Engineer: What are we trying to bind, and with what?

Analyst: The target is a protein of peptidase inhibitor family I36 from Amycolatopsis, and the chain shown may be only one domain of it. The binder is a nanobody, numbered straight along its chain rather than by an antibody scheme. Nothing here has been tested in the lab: the structures and the effects on binding alike are a model's predictions.

Engineer: Then these are the two sequences to keep at hand.
Target: MRKLRWSHTVVATAAISFLWIGGTAQAAACAELGPDGYQTLKLGMTTQQAKATGEIVPYRGPDPGAGINPECGFYDLTDRPGRPGGLTVLVSPKLGVSYIEGYPGVRTPQGIGIGSTEEALRTAYPDWNPAEPGGQFVPVPENPNAFYEFNAGNGEVDHLGLRSVGQECIE
Starting nanobody: DVQLQESGGGLVQAGGSLRLSCAASGSTSSIRLMGWWRQAPGKEREFVARITRGGRTKLADSVKGRFTISIDSAENTLALQMNRLKPEDTAVYYCFALDRGLYWGQGTQVTVSS

The predicted pose of the binder on its target:
């Protein structure tokens, strides 16, 4: 005594697209914060040279406050995702472009960026030592006139910058 | 040094097209990128487009899909193809070249009438 009923085939699972579009790492080339700049933007460029690259737009926020020199030019990277007009580039009146901040998805040539583990950071940059004053700054191997700046919180990198030696725009 | 000479500006009806050219001469082998800025009446100069020696382009959002930048490296001639022109495209268009220095042309007037 067995009752046979038409069982519907397994409910078609929602068509889970294997195409998590742009989900393949190969489709999205990471931008690099290199030893002398970001894309066509280079440390030492004048404001007009930097604008000519198309890599910067004006900062549109409030007075950035303590730790930022108001005599410097304030700009944002054009390609940074999200609302334009943030503060990621500083231009010294004497040195030119002197600070470039990385955003999520930007990495150094050694593969370190926002979201990298602190362990990966220490392996790639063994001179990084946040316990010491100034230990957040690491010499750029290919550029003696620049430092990388790394901060980490909760075991992950949360800040990446490239800055000129002797710049006066940011503490 | 680098000398730049623009041509192709003029008066055009809205919806029309123009092609700007910029001839570069002098010490051109070190140029890393060339491009166009514009200055509309009463406004600051603004970036329009640039092309690197490797052929990578960047265009301002206001002109994407309407303008195309190209370069003939054999002739050192930069071009800006401007389609579907609007009255707000009215400006003086300046060619520029970037190597260690930044060089400018004298500008060419583009006027788009409605």
């Amino acid at each position: 005594m067995r009752k046979l009923r038409w069982s519907h085939t397994v409910v078609a699972t929602a068509a889970i697209s294997f195409l998590w579009i742009g989900g393949t790492a190969q489709a999205a080339a990471c931008a690099e914060l290199g030893p002398d700049g970001y894309q066509t933007l280079k440390l030492g460029m004048t404001t007009q040279q930097a604008k000519a690259t198309g890599e910067i737009v004006p900062y549109r926020g409030p007075d950035p406050g303590a730790g930022i020199n108001p005599e410097c030019g304030f700009y944002d990277l054009t390609d940074r995702p999200g609302r334009p007009g943030g503060l990621t580039v500083l231009v010294s009146p004497k040195l030119g472009v002197s600070y470039i901040e990385g955003y999520p998805g930007v990495r150094t040539p050694q593969g370190i960026g926002i979201g990298s583990t602190e362990e990966a950071l220490r392996t790639a940059y063994p001179d990084w030592n946040p316990a010491e004053p100034g230990g957040q700054f690491v010499p750029v191997p290919e550029n003696p006139n620049a430092f990388y700046e790394f901060n980490a919180g909760n075991g992950e990198v949360d800040h990446l910058g490239l800055r000129s030696v002797g710049q006066e725009c940011i503490e | 040094d680098v000398q730049l000479q623009e041509s192709g500006g003029g008066l055009v009806q809205a919806g029309g097209s123009l092609r700007l050219s910029c001839a570069a001469s002098g010490s051109t082998s070190s140029i890393r990128l060339m491009g166009w800025w514009r200055q509309a009446p009463g406004k600051e100069r603004e970036f329009v487009a640039r092309i690197t020696r490797g052929g990578r382009t960047k265009l301002a959002d206001s002109v994407k899909g309407r303008f195309t930048i190209s370069i003939d490296s054999a002739e050192n001639t930069l071009a800006l193809q401007m389609n579907r022109l609007k009255p707000e495209d009215t400006a003086v268009y300046y060619c520029f070249a970037l190597d260690r220095g930044l060089y400018w042309g004298q500008g060419t007037q583009v006027t788009v009438s409605s």
Which part of the target is the site?

Analyst: A compact patch of helix and loop. The helical part offers the target's Gln48, Gln49, Lys51, Ala52 and Thr53. The loops around it add Gln39, Thr40, Lys42, Met45, Gly54, Glu55, Thr78 and Asp79. Most of that surface is polar, with Met45 and Ala52 as small greasy spots, lysines supplying positive charge, and Glu55 and Asp79 supplying negative charge.

Engineer: The starting design is the baseline, then. The first swap is in CDR1, where a long charged side chain becomes an aromatic one: R32Y. Does it leave binding unchanged?

Analyst: No, predicted binding goes up, and this variant becomes the baseline. The model can't place the starting nanobody reliably, so there are no trustworthy contacts for Arg32. Tyr32 has a clear role: its side chain hydrogen-bonds to the backbone of the target's Thr40 and packs against Thr40, Lys42 and Met45. A likely reason for the gain is that tyrosine combines a flat ring with a polar group, which suits a patch that is partly greasy and partly polar.

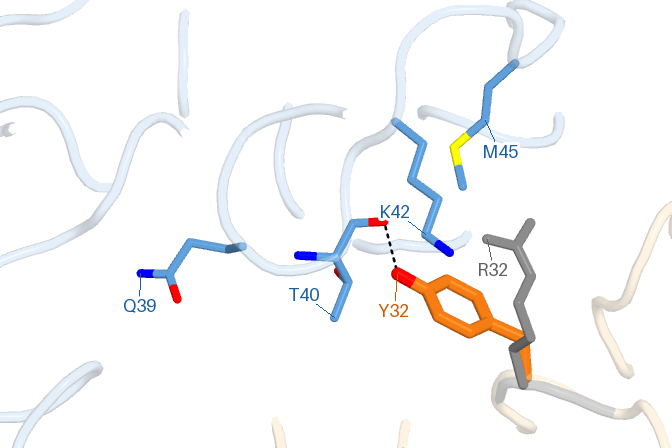
Close-up of R32Y near the target's Gln39, Thr40, Lys42 and Met45, with the old binder laid onto the new pose; the old side chain is gray, the new one orange and the target's residues blue. The close-ups each come from a single predicted structure, whose polar contacts are dashed; the discussion ignores those that don't recur across predictions.

Engineer: Next is a double swap, Y32D in CDR1 with L102F in CDR3. Does this variant lose affinity for the target?

Analyst: Yes, the model expects a loss, so the baseline stays as it was. In the baseline, Tyr32 holds Thr40 and covers Lys42 and Met45, while Leu102 packs against the target's Gln48 and Gln49. With both swaps in place, the model no longer finds a dependable pose. Aspartate has no ring to cover that surface, which may be part of the problem, but the two changes arrive together and the loss can't be assigned to either.

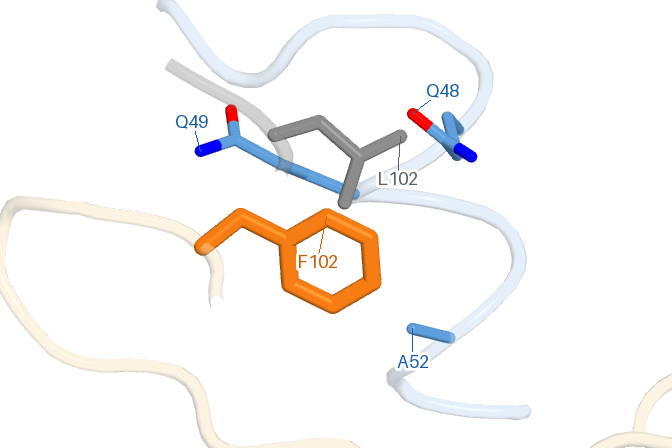
Close-up of L102F near the target's Gln48, Gln49 and Ala52.

Engineer: Now a single swap in CDR2, R53W. Is this variant a stronger binder than the baseline?

Analyst: No, it is predicted to be much weaker, and the baseline is kept. The contacts don't say why: Arg53 has no lasting contact with the target, yet putting tryptophan there costs the model its confident placement. One possibility is that such a bulky aromatic side chain is hard to accommodate beside the interface.

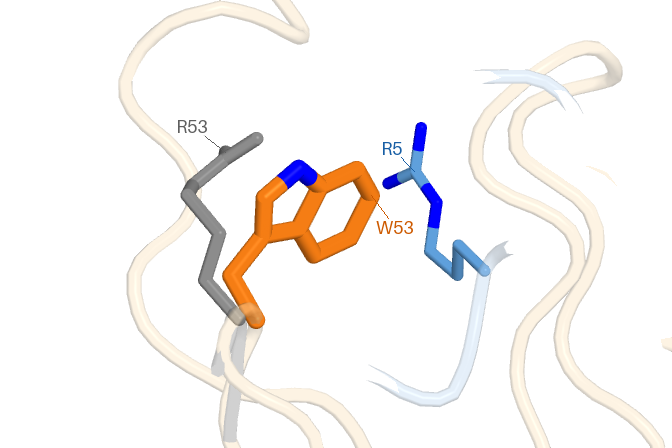
Close-up of R53W near the target's Arg5, with the variant laid onto the earlier design's pose.

Engineer: Two CDR3 positions change together next, L98Q and R100S. Is that an improvement or a regression?

Analyst: A regression, and a large one by prediction, so neither swap is carried forward. In the baseline, Leu98 packs against the target's Gln49, and the backbone of Arg100 hydrogen-bonds to that same glutamine. The variant has no reliable pose. Exchanging leucine for polar glutamine may weaken the packing, but the pair doesn't show which swap matters more. The Arg100 contact comes from its backbone, so it doesn't depend directly on the arginine side chain.

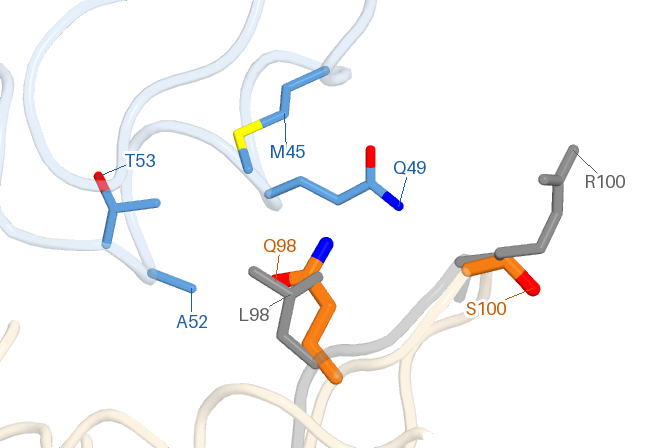
Close-up of L98Q and R100S near the target's Met45, Gln49, Ala52 and Thr53, with the variant laid onto the earlier design's pose.

Engineer: Two glycines become acidic in the next variant: G26E in CDR1 and G54D in CDR2. Does binding stay unchanged?

Analyst: No, it goes up by a wide margin in the prediction, and both swaps join the baseline. Neither position has a steady contact with the target before or after. The pose shifts, though, and the binder's Asp61 gains a salt bridge with the target's Arg83. Added negative charge might help at a distance, but the direct contacts don't establish that, and the two swaps can't be credited separately.

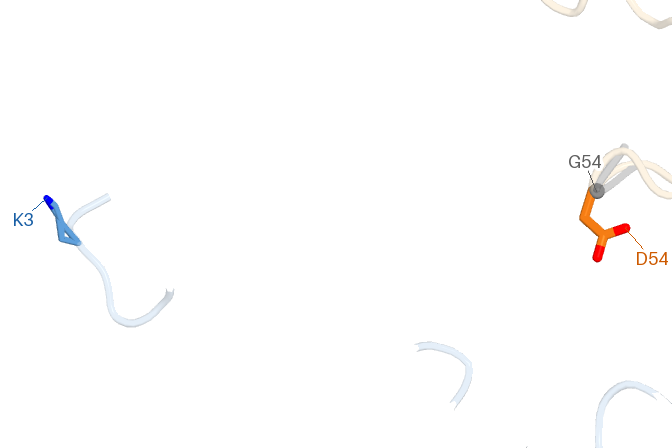
Close-up of G54D near the target's Lys3.

Engineer: From that baseline, L33T in CDR1 and T52F in CDR2. Does the variant lose affinity?

Analyst: Yes, the predicted loss is large, and the baseline doesn't change. Leu33 packs against the target's Thr40 and Thr53, while Thr52 only grazes Thr40. After the double swap the model has no trustworthy pose. Threonine offers less greasy surface than leucine, and phenylalanine is far larger than threonine, so either change could do harm. This variant doesn't tell them apart.

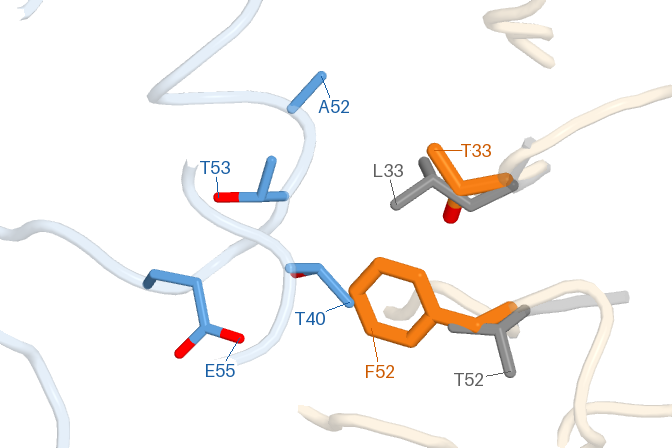
Close-up of L33T and T52F near the target's Thr40, Ala52, Thr53 and Glu55, with the variant laid onto the earlier design's pose.

Engineer: Y32N in CDR1 comes with R50Y in CDR2. Is that a stronger binder than the baseline?

Analyst: No, it is modelled as far weaker, and the baseline holds. Two well-connected residues change at once. Tyr32 hydrogen-bonds to the backbone of Thr40 and packs on that residue. Arg50 hydrogen-bonds to Thr40 and to the backbone of Thr53, packs against Thr53, and forms a salt bridge with the target's Glu55. The variant gives no dependable pose. Asparagine lacks the ring and tyrosine lacks the positive charge, so both are plausible contributors, still unseparated.

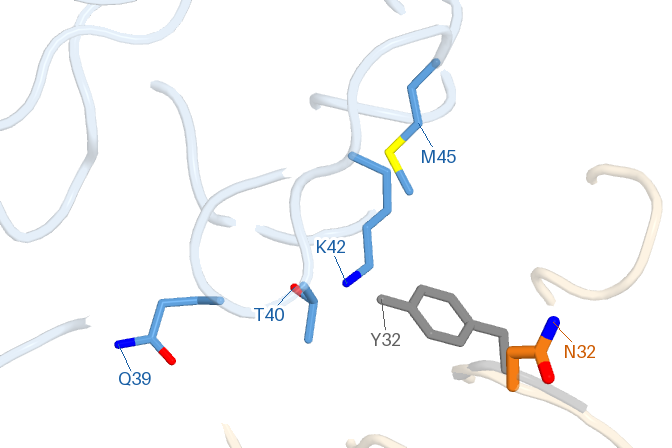
Close-up of Y32N near the target's Gln39, Thr40, Lys42 and Met45, with the variant laid onto the earlier design's pose.

Engineer: The next variant tries a greasy, flexible side chain at 32 and puts back the glycine at 54: Y32M with D54G. Improvement or regression?

Analyst: A regression, again large in the prediction, so Tyr32 and Asp54 both stay. Here the model does still show contacts. Met32 packs on the target's Thr40 and Met45, but the hydrogen bond to Thr40's backbone is gone. Residue 54 of the binder has no steady contact in either form, and the pose shifts. Methionine can't replace tyrosine's polar contact, which may matter, though removing the aspartate could matter too.

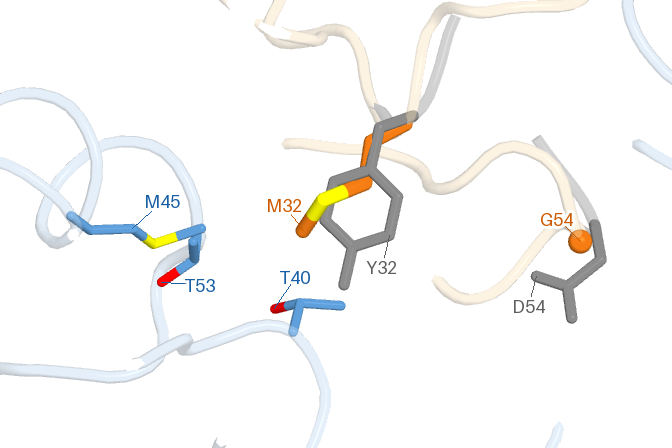
Close-up of Y32M and D54G near the target's Thr40, Met45 and Thr53, with the old binder laid onto the new pose.

Engineer: Y32L in CDR1, paired with R100N in CDR3. Does that leave binding as it is?

Analyst: No, binding is predicted to drop sharply, and the baseline is retained. Tyr32 again supplies the hydrogen bond and packing at Thr40, whereas Arg100 has only a slight contact with the target's Gln49. The variant has no confident placement. Leucine is greasy but can't hydrogen-bond through its side chain, a reasonable suspect, although R100N is not cleared by this result.

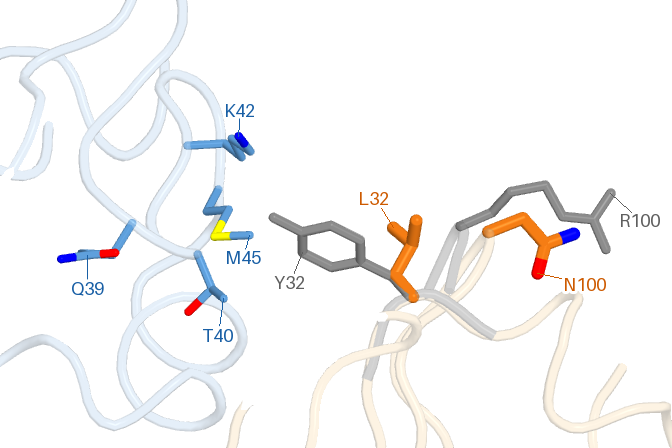
Close-up of Y32L and R100N near the target's Gln39, Thr40, Lys42 and Met45, with the variant laid onto the earlier design's pose.

Engineer: Here is position 32 by itself: Y32S. Does the variant lose affinity?

Analyst: Yes, some affinity is lost according to the model, and the baseline stands. Nothing else changes, so this loss does belong to residue 32. Tyr32's hydrogen bond and packing at Thr40 both disappear, and Ser32 makes no lasting contact with the target. Serine keeps a hydroxyl group but is much smaller and has no ring, so a polar group alone doesn't appear to be enough.

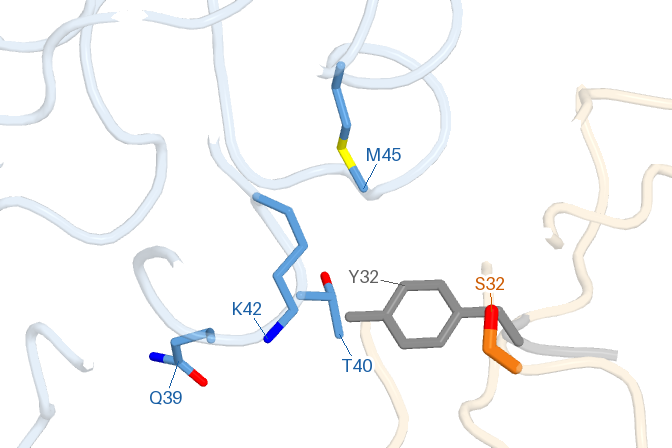
Close-up of Y32S near the target's Gln39, Thr40, Lys42 and Met45.

Engineer: L33W in CDR1 and F96M in CDR3 come together. Is this one stronger than the baseline?

Analyst: No, the prediction is much weaker, and neither swap is kept. Leu33 packs against Thr40 and Thr53, and Phe96 packs against the target's Ala52. Once both are replaced, the model can't settle on a pose. Tryptophan is much bulkier than leucine and may not fit the same space, but F96M could also contribute.

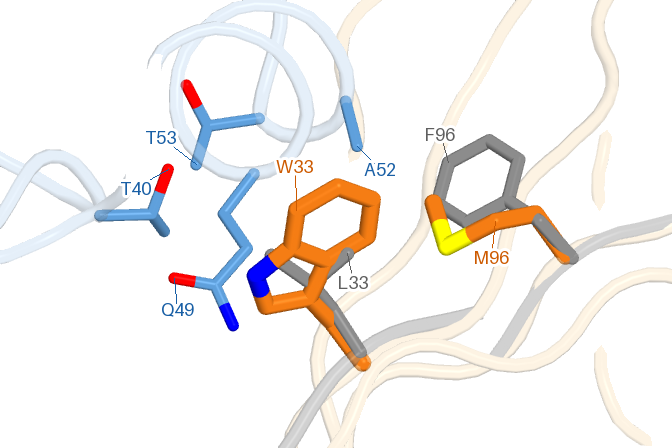
Close-up of L33W and F96M near the target's Thr40, Gln49, Ala52 and Thr53, with the variant laid onto the earlier design's pose.

Engineer: R53S in CDR2 and F96T in CDR3 both put in small polar residues. Improvement or regression?

Analyst: An improvement in predicted binding, and both swaps enter the baseline. The contact list alone would not suggest it. Residue 53 has no steady contact before or after, and Thr96 gives up Phe96's packing on Ala52. As the pose shifts, Leu33 also stops packing on Thr40, and Leu102 stops packing on Gln49. The visible contacts therefore don't explain the gain, nor do they show which swap brings it.

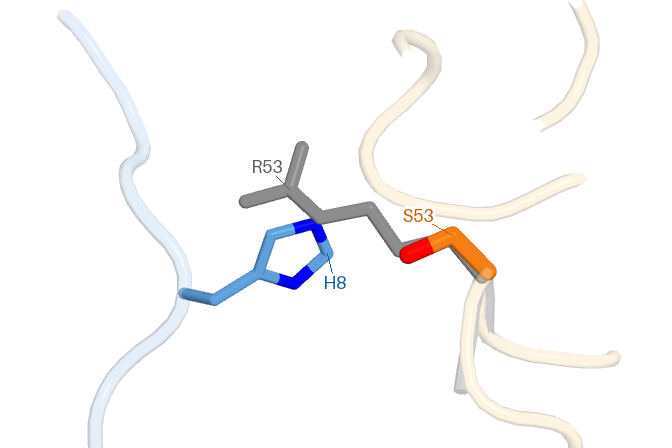
Close-up of R53S near the target's His8, with the old binder laid onto the new pose.

Engineer: A conservative swap in CDR3: D99E. Does it leave binding unchanged?

Analyst: Yes, the model sees it as about the same, so the baseline isn't replaced. Neither Asp99 nor Glu99 has a steady contact with the target, although the pose moves somewhat. The swap keeps the negative charge and only lengthens the side chain, which fits with a small effect.

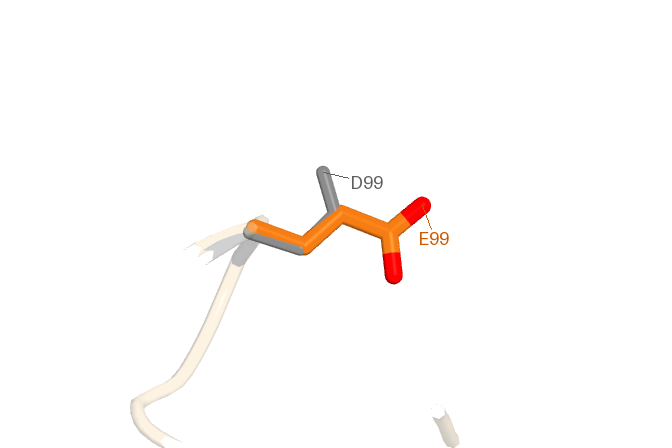
Close-up of D99E, where no target residue is close enough to be drawn.

Engineer: Now R50Y without any companion. Does this variant lose affinity?

Analyst: Yes, heavily in the prediction, and Arg50 stays in the baseline. This time the loss can be pinned on the one swap. Arg50 hydrogen-bonds to Thr40 and to Thr53's backbone, packs on Thr53, and pairs its charge with Glu55. With tyrosine there, the model has no reliable pose. Tyrosine is large and polar but carries no positive charge to answer Glu55, which is the likeliest weakness.

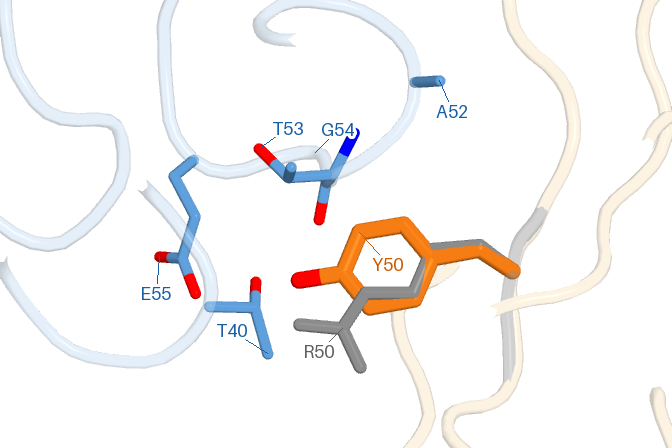
Close-up of R50Y near the target's Thr40, Ala52, Thr53, Gly54 and Glu55, with the variant laid onto the earlier design's pose.

Engineer: In CDR3, L102N is also a lone swap. Is it a stronger binder?

Analyst: No, it is computed to be far weaker, and the baseline remains. Leu102 packs against Gln48 and Ala52 in the current pose. Asn102 has only faint contact with Gln48, Gln49 and Ala52, and as the pose shifts the binder's framework Trp37 also loses its packing on Ala52. Asparagine is more polar than leucine and probably a poorer partner for the greasy surface of Ala52.

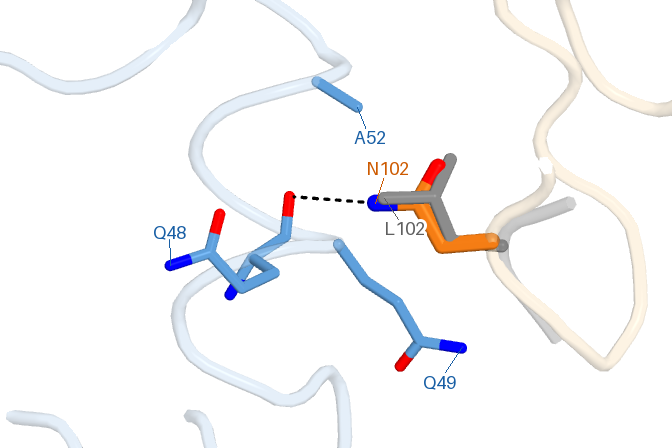
Close-up of L102N near the target's Gln48, Gln49 and Ala52.

Engineer: Y32Q and R50L change CDR1 and CDR2 together. Improvement or regression?

Analyst: A regression, predicted to be severe, so the baseline keeps both original residues. Tyr32 now packs across Thr40, Lys42 and Met45 as well as hydrogen-bonding to Thr40's backbone, and Arg50 has its full set of contacts with Thr40, Thr53 and Glu55. The variant leaves no pose to rely on. Leucine can't supply arginine's charge, and glutamine has no aromatic ring, but their shares of the loss remain unknown.

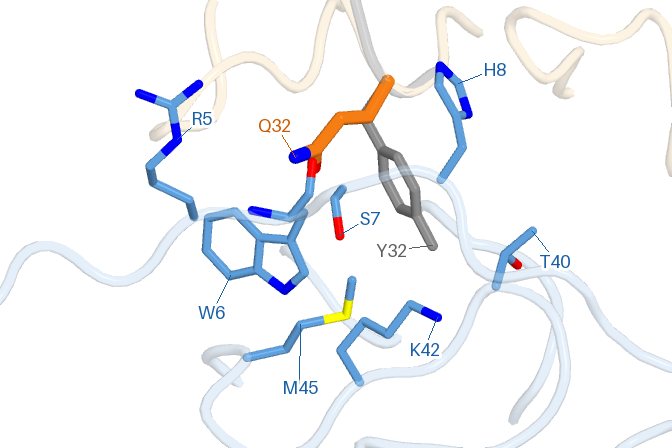
Close-up of Y32Q near the target's Arg5, Trp6, Ser7, His8, Thr40, Lys42 and Met45, with the variant laid onto the earlier design's pose.

Engineer: Y32G in CDR1 with R100E in CDR3: is binding unchanged?

Analyst: No, it falls a long way in the prediction, and the baseline is unaltered. Gly32 has no side chain to make Tyr32's contacts, and they vanish. Glu100 touches Gln49 as lightly as Arg100 does, while the pose shifts. The lost tyrosine contacts are the more visible change, but reversing the charge at 100 might also count.

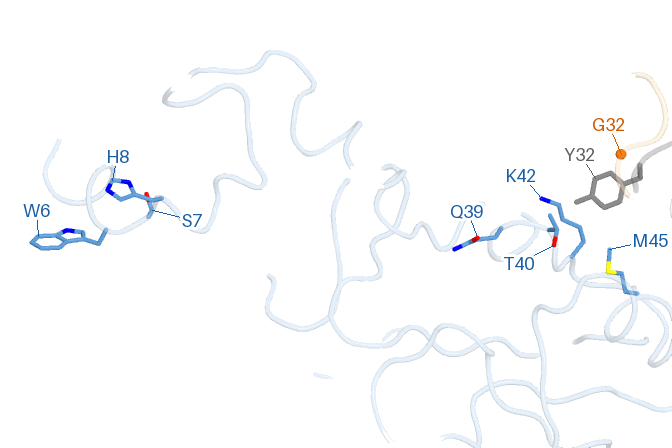
Close-up of Y32G near the target's Trp6, Ser7, His8, Gln39, Thr40, Lys42 and Met45.

Engineer: And S29R in CDR1 with R50I in CDR2. Does this variant lose affinity?

Analyst: Yes, a large loss is predicted, and neither swap is adopted. Residue 29 has no steady contact in either form. Ile50 still packs on Thr53, but Arg50's hydrogen bonds and its salt bridge with Glu55 are gone, and the pose shifts. Packing alone seems a poor substitute for arginine's charge and polarity, though S29R may add to the damage.

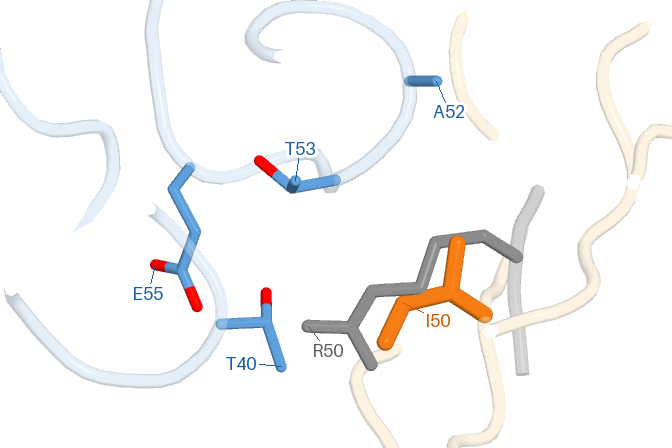
Close-up of R50I near the target's Thr40, Ala52, Thr53 and Glu55.

Engineer: With those all considered, which design is the best?

Analyst: The baseline that carries R32Y, G26E, G54D, R53S and F96T. It is predicted to bind far better than the starting design, and the model is confident in its interface.
Best design: DVQLQESGGGLVQAGGSLRLSCAASESTSSIYLMGWWRQAPGKEREFVARITSDGRTKLADSVKGRFTISIDSAENTLALQMNRLKPEDTAVYYCTALDRGLYWGQGTQVTVSS

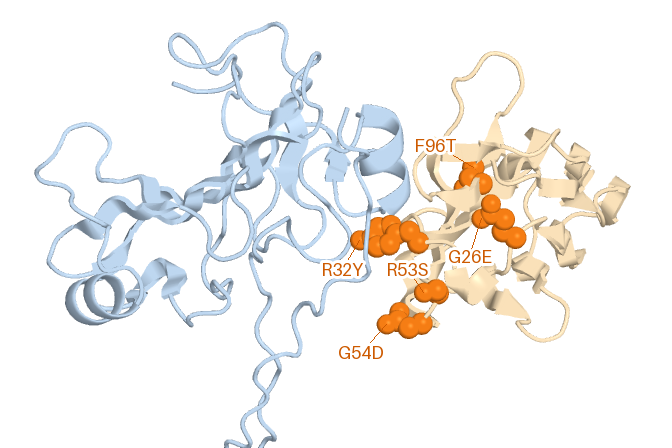
The whole final complex, with the target in pale blue, the binder in pale orange and the side chains that differ from the start shown as orange spheres.

Engineer: So what does this target want from a binder?

Analyst: The predictions favor an aromatic residue with a polar group at 32, where tyrosine reaches Thr40, Lys42 and Met45. Serine alone is worse there, and every other replacement for that tyrosine sits in a losing variant, though always with a second swap. At 50 they favor a long, positively charged side chain for Thr40, Thr53 and Glu55. Tyrosine alone fails badly, and the variants with leucine or isoleucine do no better.

Engineer: And the greasy positions?

Analyst: Leucine at 102 is well supported, since asparagine alone costs a lot. Leucines at 33 and 98 also look worth keeping, for their packing on Thr53 and Gln49, but they are only tested in pairs. Trp37 and Phe47 cover Ala52, and Lys58 forms salt bridges with Glu55 and Asp79. None of those three is varied, so the case for them rests on contacts alone.

Engineer: What should a designer avoid?

Analyst: Avoid losing the ring at 32 or the positive charge at 50, placing a polar residue at 102, and putting tryptophan at 53. Small polar residues at 53 and 96 are favored as a pair, as are acidic ones at 26 and 54, but without clear contacts to explain either gain. That is a useful caution: a position that doesn't touch the target can still change the predicted result.